# Shaping a minibinder around an aromatic patch on a response regulator domain

A phenylalanine projects from a helix of the target, next to a tyrosine and between acidic side chains. The target is a response regulatory domain-containing protein from Sphingomonadaceae, and the binder is a 63-residue minibinder that meets this site with two helices. All structures and outcomes here are computed, and none has been confirmed by experiment.

Target sequence: MSDALENKHVLIVEDEYFIASDLKKSLAAKGAHIVGPVGDLVGGLRLADSERVDAAILDVNLGGSNSYPLADRLAEREVPHIFVTGYDGWSMPEQYQHTPRISKPFCVTQVIKMIEDLFETGSP

Starting binder: SPPMTEEEVDELLKKLAKKMWKKIKKEVKKEAKSKKEKRRLYKQGLRYLMFKFAQLKEELLAQ

The two are predicted to dock like this:
Amino acid sequence: MSDALENKHVLIVEDEYFIASDLKKSLAAKGAHIVGPVGDLVGGLRLADSERVDAAILDVNLGGSNSYPLADRLAEREVPHIFVTGYDGWSMPEQYQHTPRISKPFCVTQVIKMIEDLFETGSP
Amino acid sequence: SPPMTEEEVDELLKKLAKKMWKKIKKEVKKEAKSKKEKRRLYKQGLRYLMFKFAQLKEELLAQ
């Protein structure tokens, strides 16, 4: 009952199928319920509006659009999220610089730890 | 026991890559709904495989 991800609903917005699948399997193994994965902004916004979302993993680059509008919507609802950035190393706008982020290539266990940290607030 | 040599790591990775690629191909055939999507998923699968094995090689050699 004390796993940080147990029964948490995690939205995954990522357009690379095998990366999204790996994240889904790894988070589900930690007891999370996965919303998505979806690979586009419209799909992400739809799921965020229709489903319970406790946290989100957002790829910034969604192949012709970005995930910043979805991040804004989640922030309005106080839903914590992290960004996954591409290999190009673009600077993020100032308003997103305080959101946790990780660049590709990444290890899935690093992403899981980042998501767990969003839910863990207590000190020993 | 002694740490693995780079040659031993490379041989292990070759075996794992063959197994992982076989699984990737099977999943592409199962999931692709069009010829265009099949090509896209194969390209994504190859990139993903190279990722995993670059990371794994680095981890194994650091032991």

Each variant is made by substitutions in the parent, meaning the best binder so far.

## Around target Tyr17 and Phe18

The first variant changes Pro3 to Ala, Glu31 to Gln and Tyr48 to Phe. Pro3 lies in a loop without lasting target contact, and Glu31 on helix 1 touches target Tyr17. Tyr48 on helix 2 meets target Phe18 and hydrogen-bonds to Asp22. In predicted binding, this improves on the start and becomes the parent.

Ala3 stays free, Gln31 still touches Tyr17, and Phe48 lies against target Phe18, Ile19 and Asp22. Losing the hydroxyl may let the ring settle onto nonpolar surface, though no single substitution can be credited.

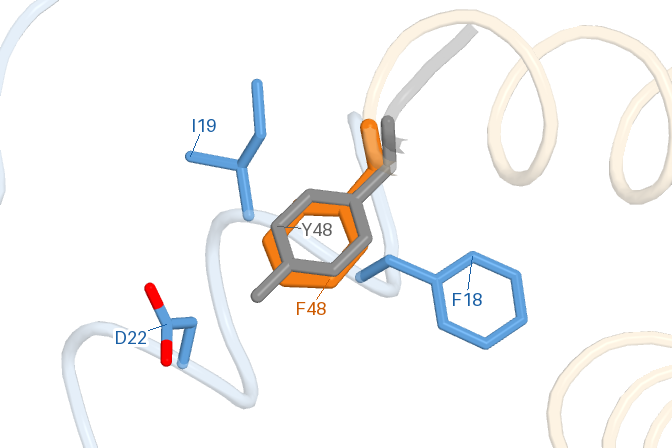
Tyr48 to Phe, with the old side chain gray, the new one orange, and target Phe18, Ile19 and Asp22 blue. Throughout, dashed lines are the polar contacts of just the one model drawn; only those that persist from model to model count as bonds in the text.

Ile24 to Phe and Phe48 to Ile swap side chains between the helices, both at positions touching target Phe18. This variant is predicted to bind far worse, and cannot be reliably placed on the target. Both positions remain hydrophobic, so shape probably matters.

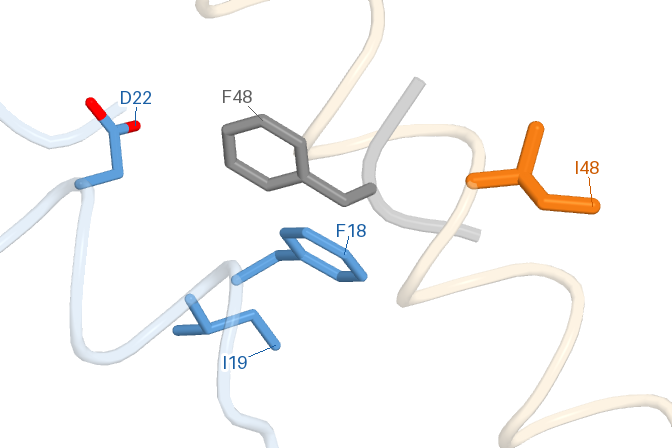
Phe48 to Ile beside target Phe18, Ile19 and Asp22.

Two substitutions are made together: Arg47 to Leu and Phe48 to Leu. Arg47 forms a salt bridge with target Glu16 and touches Tyr87, while Phe48 covers the patch around Ile19. The computed outcome is a steep decline, with no dependable binding geometry. Losing the charge, the ring or both could be responsible.

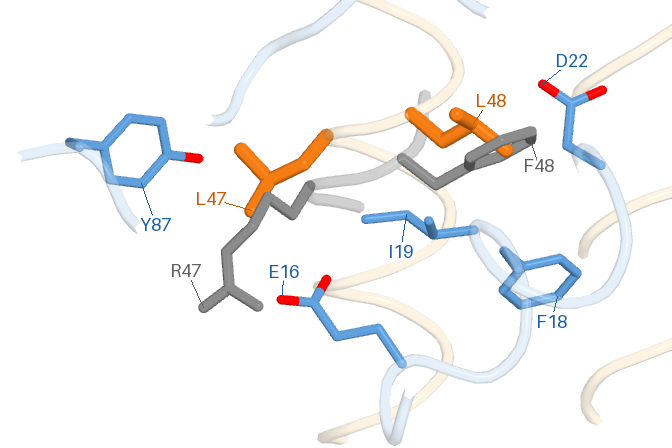
Phe48 to Leu and Arg47 to Leu, with target Glu16, Phe18, Ile19, Asp22 and Tyr87.

Consider Leu41 to Tyr, on helix 2, where the leucine rests against target Tyr17. The prediction is reduced binding. Tyr41 only grazes target Tyr17 and Phe18, suggesting that the larger ring cannot sit where leucine does.

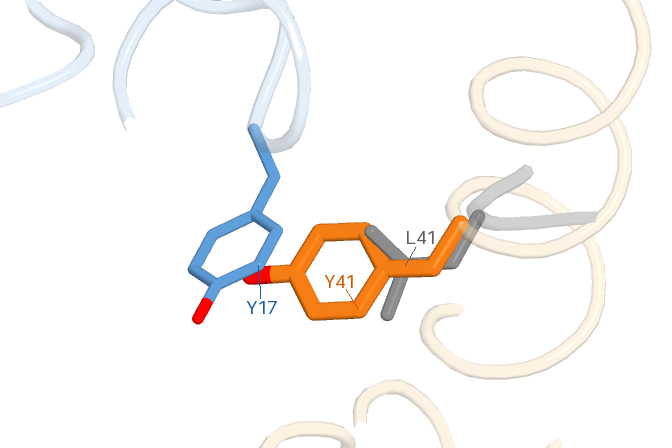
Leu41 to Tyr beside target Tyr17.

Glu27, on helix 1, lies against target Tyr17 and Phe18 and hydrogen-bonds to the tyrosine. If Glu27 to Met is applied, binding is expected to fall sharply. Methionine touches both rings but loses the hydrogen bond, so nonpolar contact alone seems insufficient here.

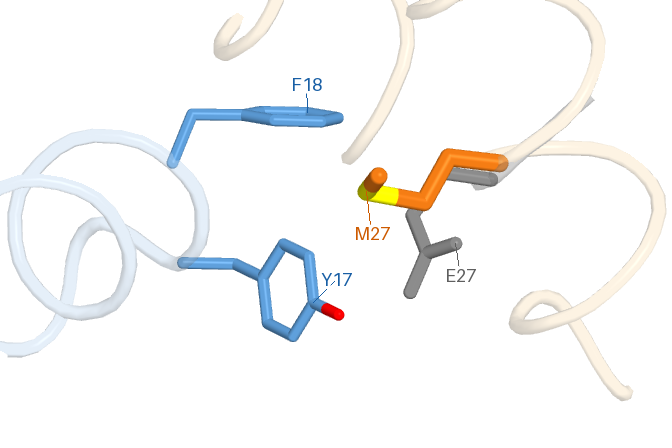
Glu27 to Met beside target Tyr17 and Phe18.

## The target's Pro105 loop and the neighboring helix

Gln55 to Val replaces a helix 2 residue that hydrogen-bonds to the backbone of target Phe106 and touches Cys107. In modelled binding, this is a gain over the parent, and it is carried forward. Val55 nestles against target Pro105, Phe106 and Cys107. This largely nonpolar stretch apparently rewards a compact hydrophobic group more than a hydrogen bond from a flexible side chain.

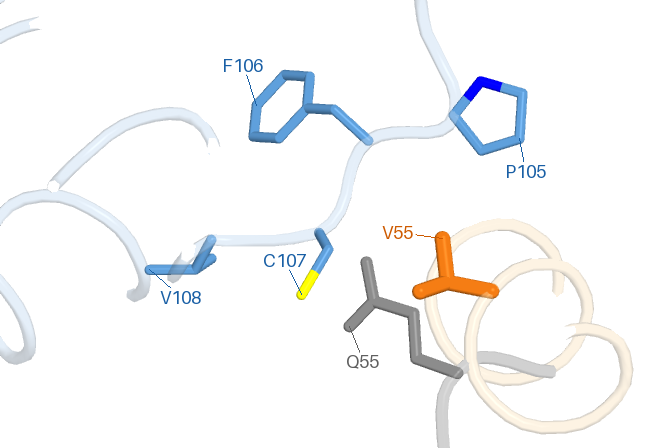
Gln55 to Val with target Pro105, Phe106, Cys107 and Val108.

Ile24 to Met comes with Ala54 to Glu. Ile24 contacts target Phe18, and Ala54, on helix 2, just brushes target Pro105. For this variant, the predicted interface is weaker. Met24 still reaches Phe18, Glu54 finds no stable partner, and binder Phe51 loses touch with target Ile19 and Lys104. Methionine's flexibility or the added charge could be the cost.

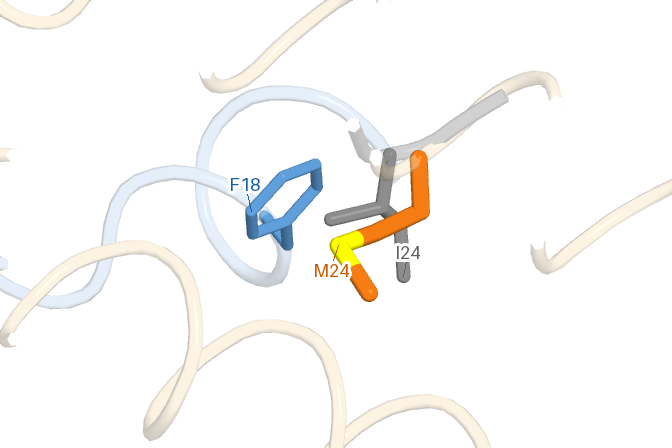
Ile24 to Met beside target Phe18.

A single substitution is made, Glu27 to Ser, again replacing the hydrogen-bond partner of target Tyr17. The predicted outcome is a decline in binding. Ser27 touches only target Phe18. Serine and methionine both lose the bond to Tyr17, which supports its importance, although the contacts do not explain why methionine fares worse.

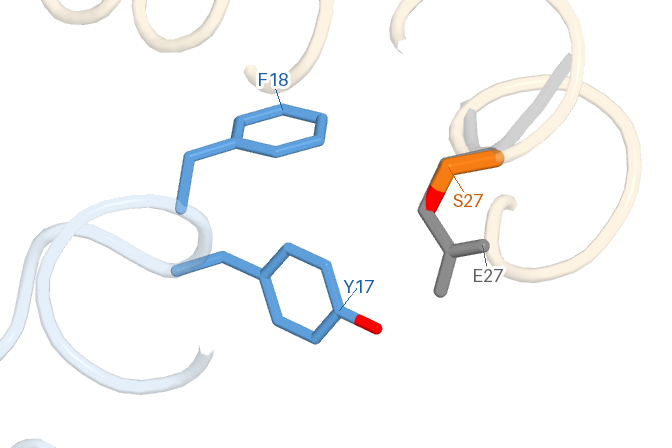
Glu27 to Ser beside target Tyr17 and Phe18.

## Along the binder's second helix

Take Arg47 to Gln with Phe51 to Asn. Arg47 pairs with target Glu16, and Phe51 spans target Ile19, Lys104, Pro105 and Phe106. The predicted call is weaker binding. Gln47 makes no lasting contact, Asn51 keeps only Pro105, and binder Gln44 loses its hydrogen bond to the backbone of target Asp15. The missing salt bridge is a plausible cause, but it cannot be separated from the change at 51.

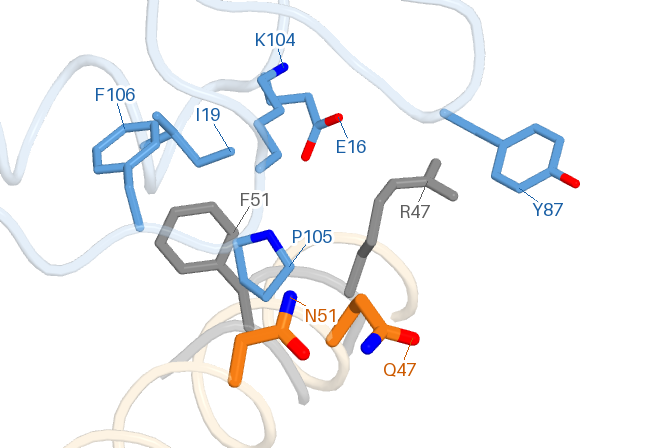
Phe51 to Asn and Arg47 to Gln, with target Glu16, Ile19, Tyr87 and Lys104 through Phe106.

Met50 has no persistent contact with the target. If Met50 to Lys is applied, predicted binding stays about flat, and the parent is retained. Lys50 does not engage the target either, which probably explains why the charge is tolerated.

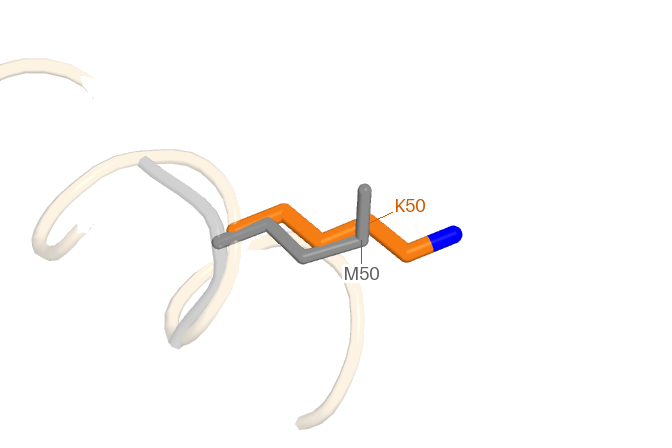
Met50 to Lys, with no target residue near enough to draw.

Phe48 to Ile now appears with Ala54 to Val. The ring contacts target Phe18, Ile19 and Asp22, while the alanine skims Pro105. In predicted binding, this is a large step backward.

Ile48 keeps only Ile19, and Val54 has no regular partner. Binder Arg47 gains a hydrogen bond to target Tyr87, but binder Gln44 loses its bond to Asp15, and binder Phe51 trades target Ile19 and Lys104 for Cys107. A short branched side chain probably cannot cover what the flat ring does, though Val54 may contribute.

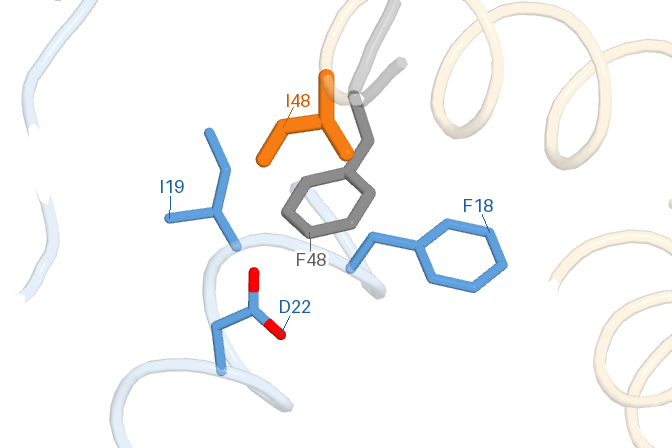
Phe48 to Ile with target Phe18, Ile19 and Asp22.

Another variant combines Glu27 to Ser, Gln44 to Arg and Phe48 to Asn. Gln44 hydrogen-bonds to the backbone of target Asp15 and Tyr17, and the other two both touch target Phe18. The modelled interface is far weaker, and the binder's placement is uncertain. Ser27 is already unfavorable alone, and replacing the backbone-binding amide and the ring likely compounds the loss.

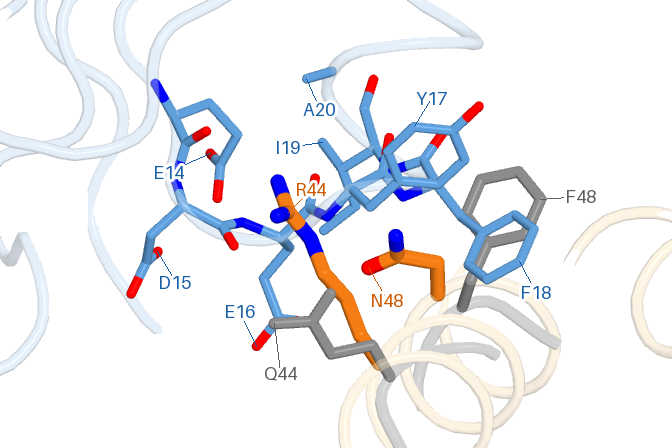
Gln44 to Arg and Phe48 to Asn, overlaid on the parent's pose, with target Glu14 through Ala20.

Three substitutions restore starting residues: Gln31 to Glu, Phe48 to Tyr and Val55 to Gln. In the parent, Gln31 hydrogen-bonds to target Tyr17, Phe48 covers the Ile19 patch, and Val55 lies along the Pro105 loop. The computed result is a large drop in binding.

Glu31 touches Tyr17 without that bond, Gln55 reaches only target Cys107, and binder Phe51 loses target Lys104. Tyr48 keeps the ring's contacts, including Ile19, and adds a hydrogen bond to target Asp22. That bond apparently cannot offset the other changes, perhaps because polar groups must shed water to form it.

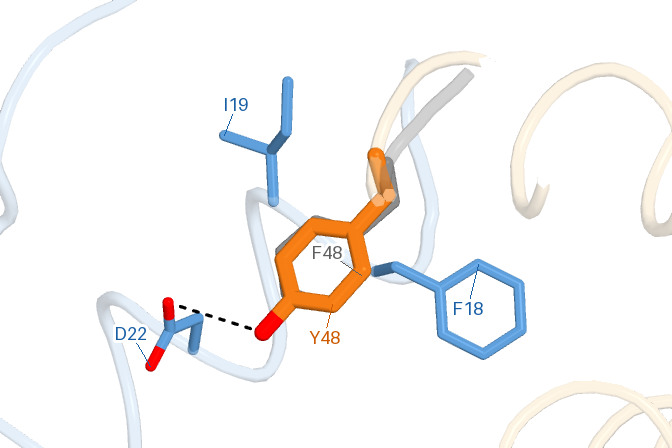
Phe48 to Tyr beside target Phe18, Ile19 and Asp22.

Now consider Phe51 to Gly with Phe53 to Met. Phe51 touches target Ile19 and Lys104 through Phe106, whereas Phe53 has no consistent target contact. The prediction is enhanced binding, and this variant becomes the parent.

Gly51 only brushes target Pro105, and Met53 stays off the interface, so the contacts do not explain the gain. Removing the bulky ring at 51 might ease crowding, or Met53 might alter the binder's own packing.

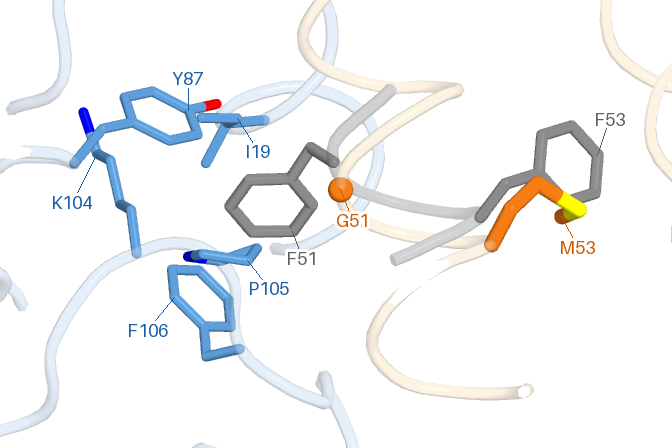
Phe51 to Gly and Phe53 to Met, with target Ile19, Tyr87 and Lys104 through Phe106.

Arg47 to Tyr, Phe48 to Gln and Glu59 to Asp come together. Arg47 engages target Glu16 and Tyr87, Phe48 sits against target Phe18, Ile19 and Asp22, and Glu59 grazes target Cys107. If all three are applied, binding is expected to fall steeply. No trustworthy arrangement of the complex emerges, as when 47 and 48 both become leucine, and the lost salt bridge and ring are again the likely causes.

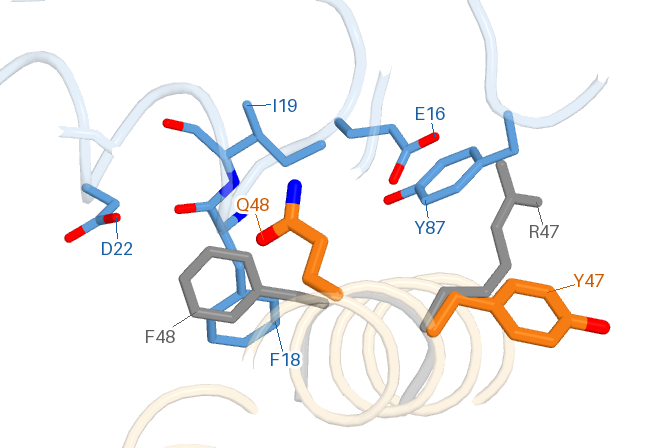
Phe48 to Gln and Arg47 to Tyr, overlaid on the parent's pose, with target Glu16, Phe18, Ile19, Asp22 and Tyr87.

Gln44 to Ala is combined with Lys52 to Met and Glu59 to Tyr. Gln44 holds the target backbone at Asp15 and Tyr17, Lys52 forms a salt bridge with target Asp22, and Glu59 lies at the edge of target Cys107. In predicted binding, this is a major step back from the parent. None of the new side chains keeps a stable contact, and the binder sits differently. The lost polar interactions may together help set its orientation.

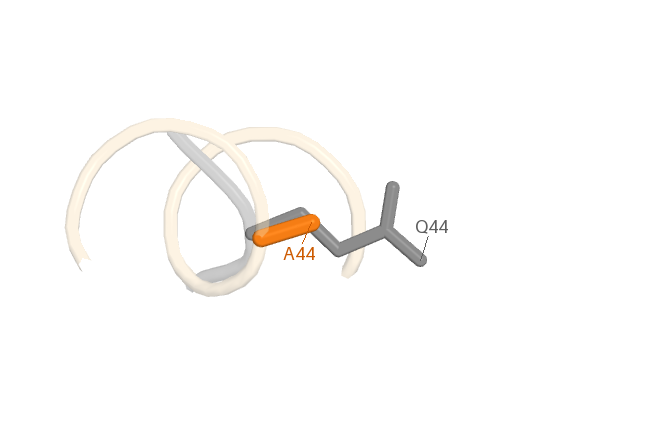
Gln44 to Ala, with the parent overlaid on the variant's pose and no target residue near enough to draw.

## The interface as a whole

The best design carries Pro3 to Ala, Glu31 to Gln, Tyr48 to Phe, Phe51 to Gly, Phe53 to Met and Gln55 to Val. It is predicted to bind far better than the start, with a confidently modelled interface.

Final binder: SPAMTEEEVDELLKKLAKKMWKKIKKEVKKQAKSKKEKRRLYKQGLRFLMGKMAVLKEELLAQ

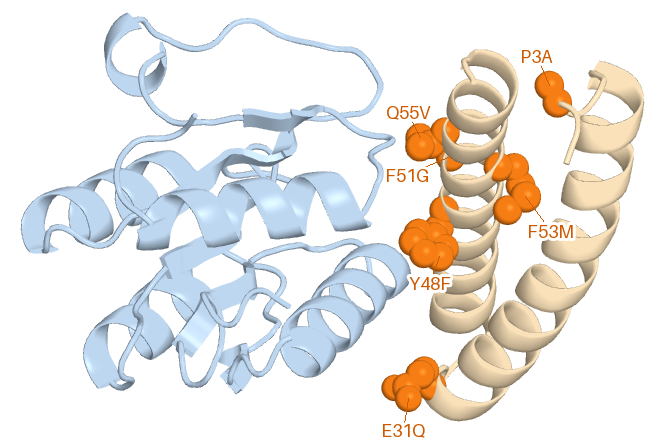
The final complex, with the target pale blue, the binder pale orange, and side chains that differ from the start as orange spheres.

The predictions favor a fitted nonpolar surface around the target's aromatic pair: binder Ile24 and Val28 against Phe18, Leu41 against Tyr17, and Phe48 across Phe18, Ile19 and Asp22. Every variant replacing Phe48 does far worse, although each also carries other substitutions. At the target's Pro105 loop, they favor a compact hydrophobe such as Val55, and position 51 needs no large ring, at least alongside Met53.

They also favor keeping the surrounding polar contacts. Binder Glu27 and Gln31 hydrogen-bond to target Tyr17, Gln44 holds the target backbone, and Arg47 and Lys52 pair with target Glu16 and Asp22, respectively. Of these, only Glu27 is tested alone. On this computed evidence, avoid trading those polar groups for hydrophobic or shorter side chains, and avoid enlarging Leu41 to tyrosine.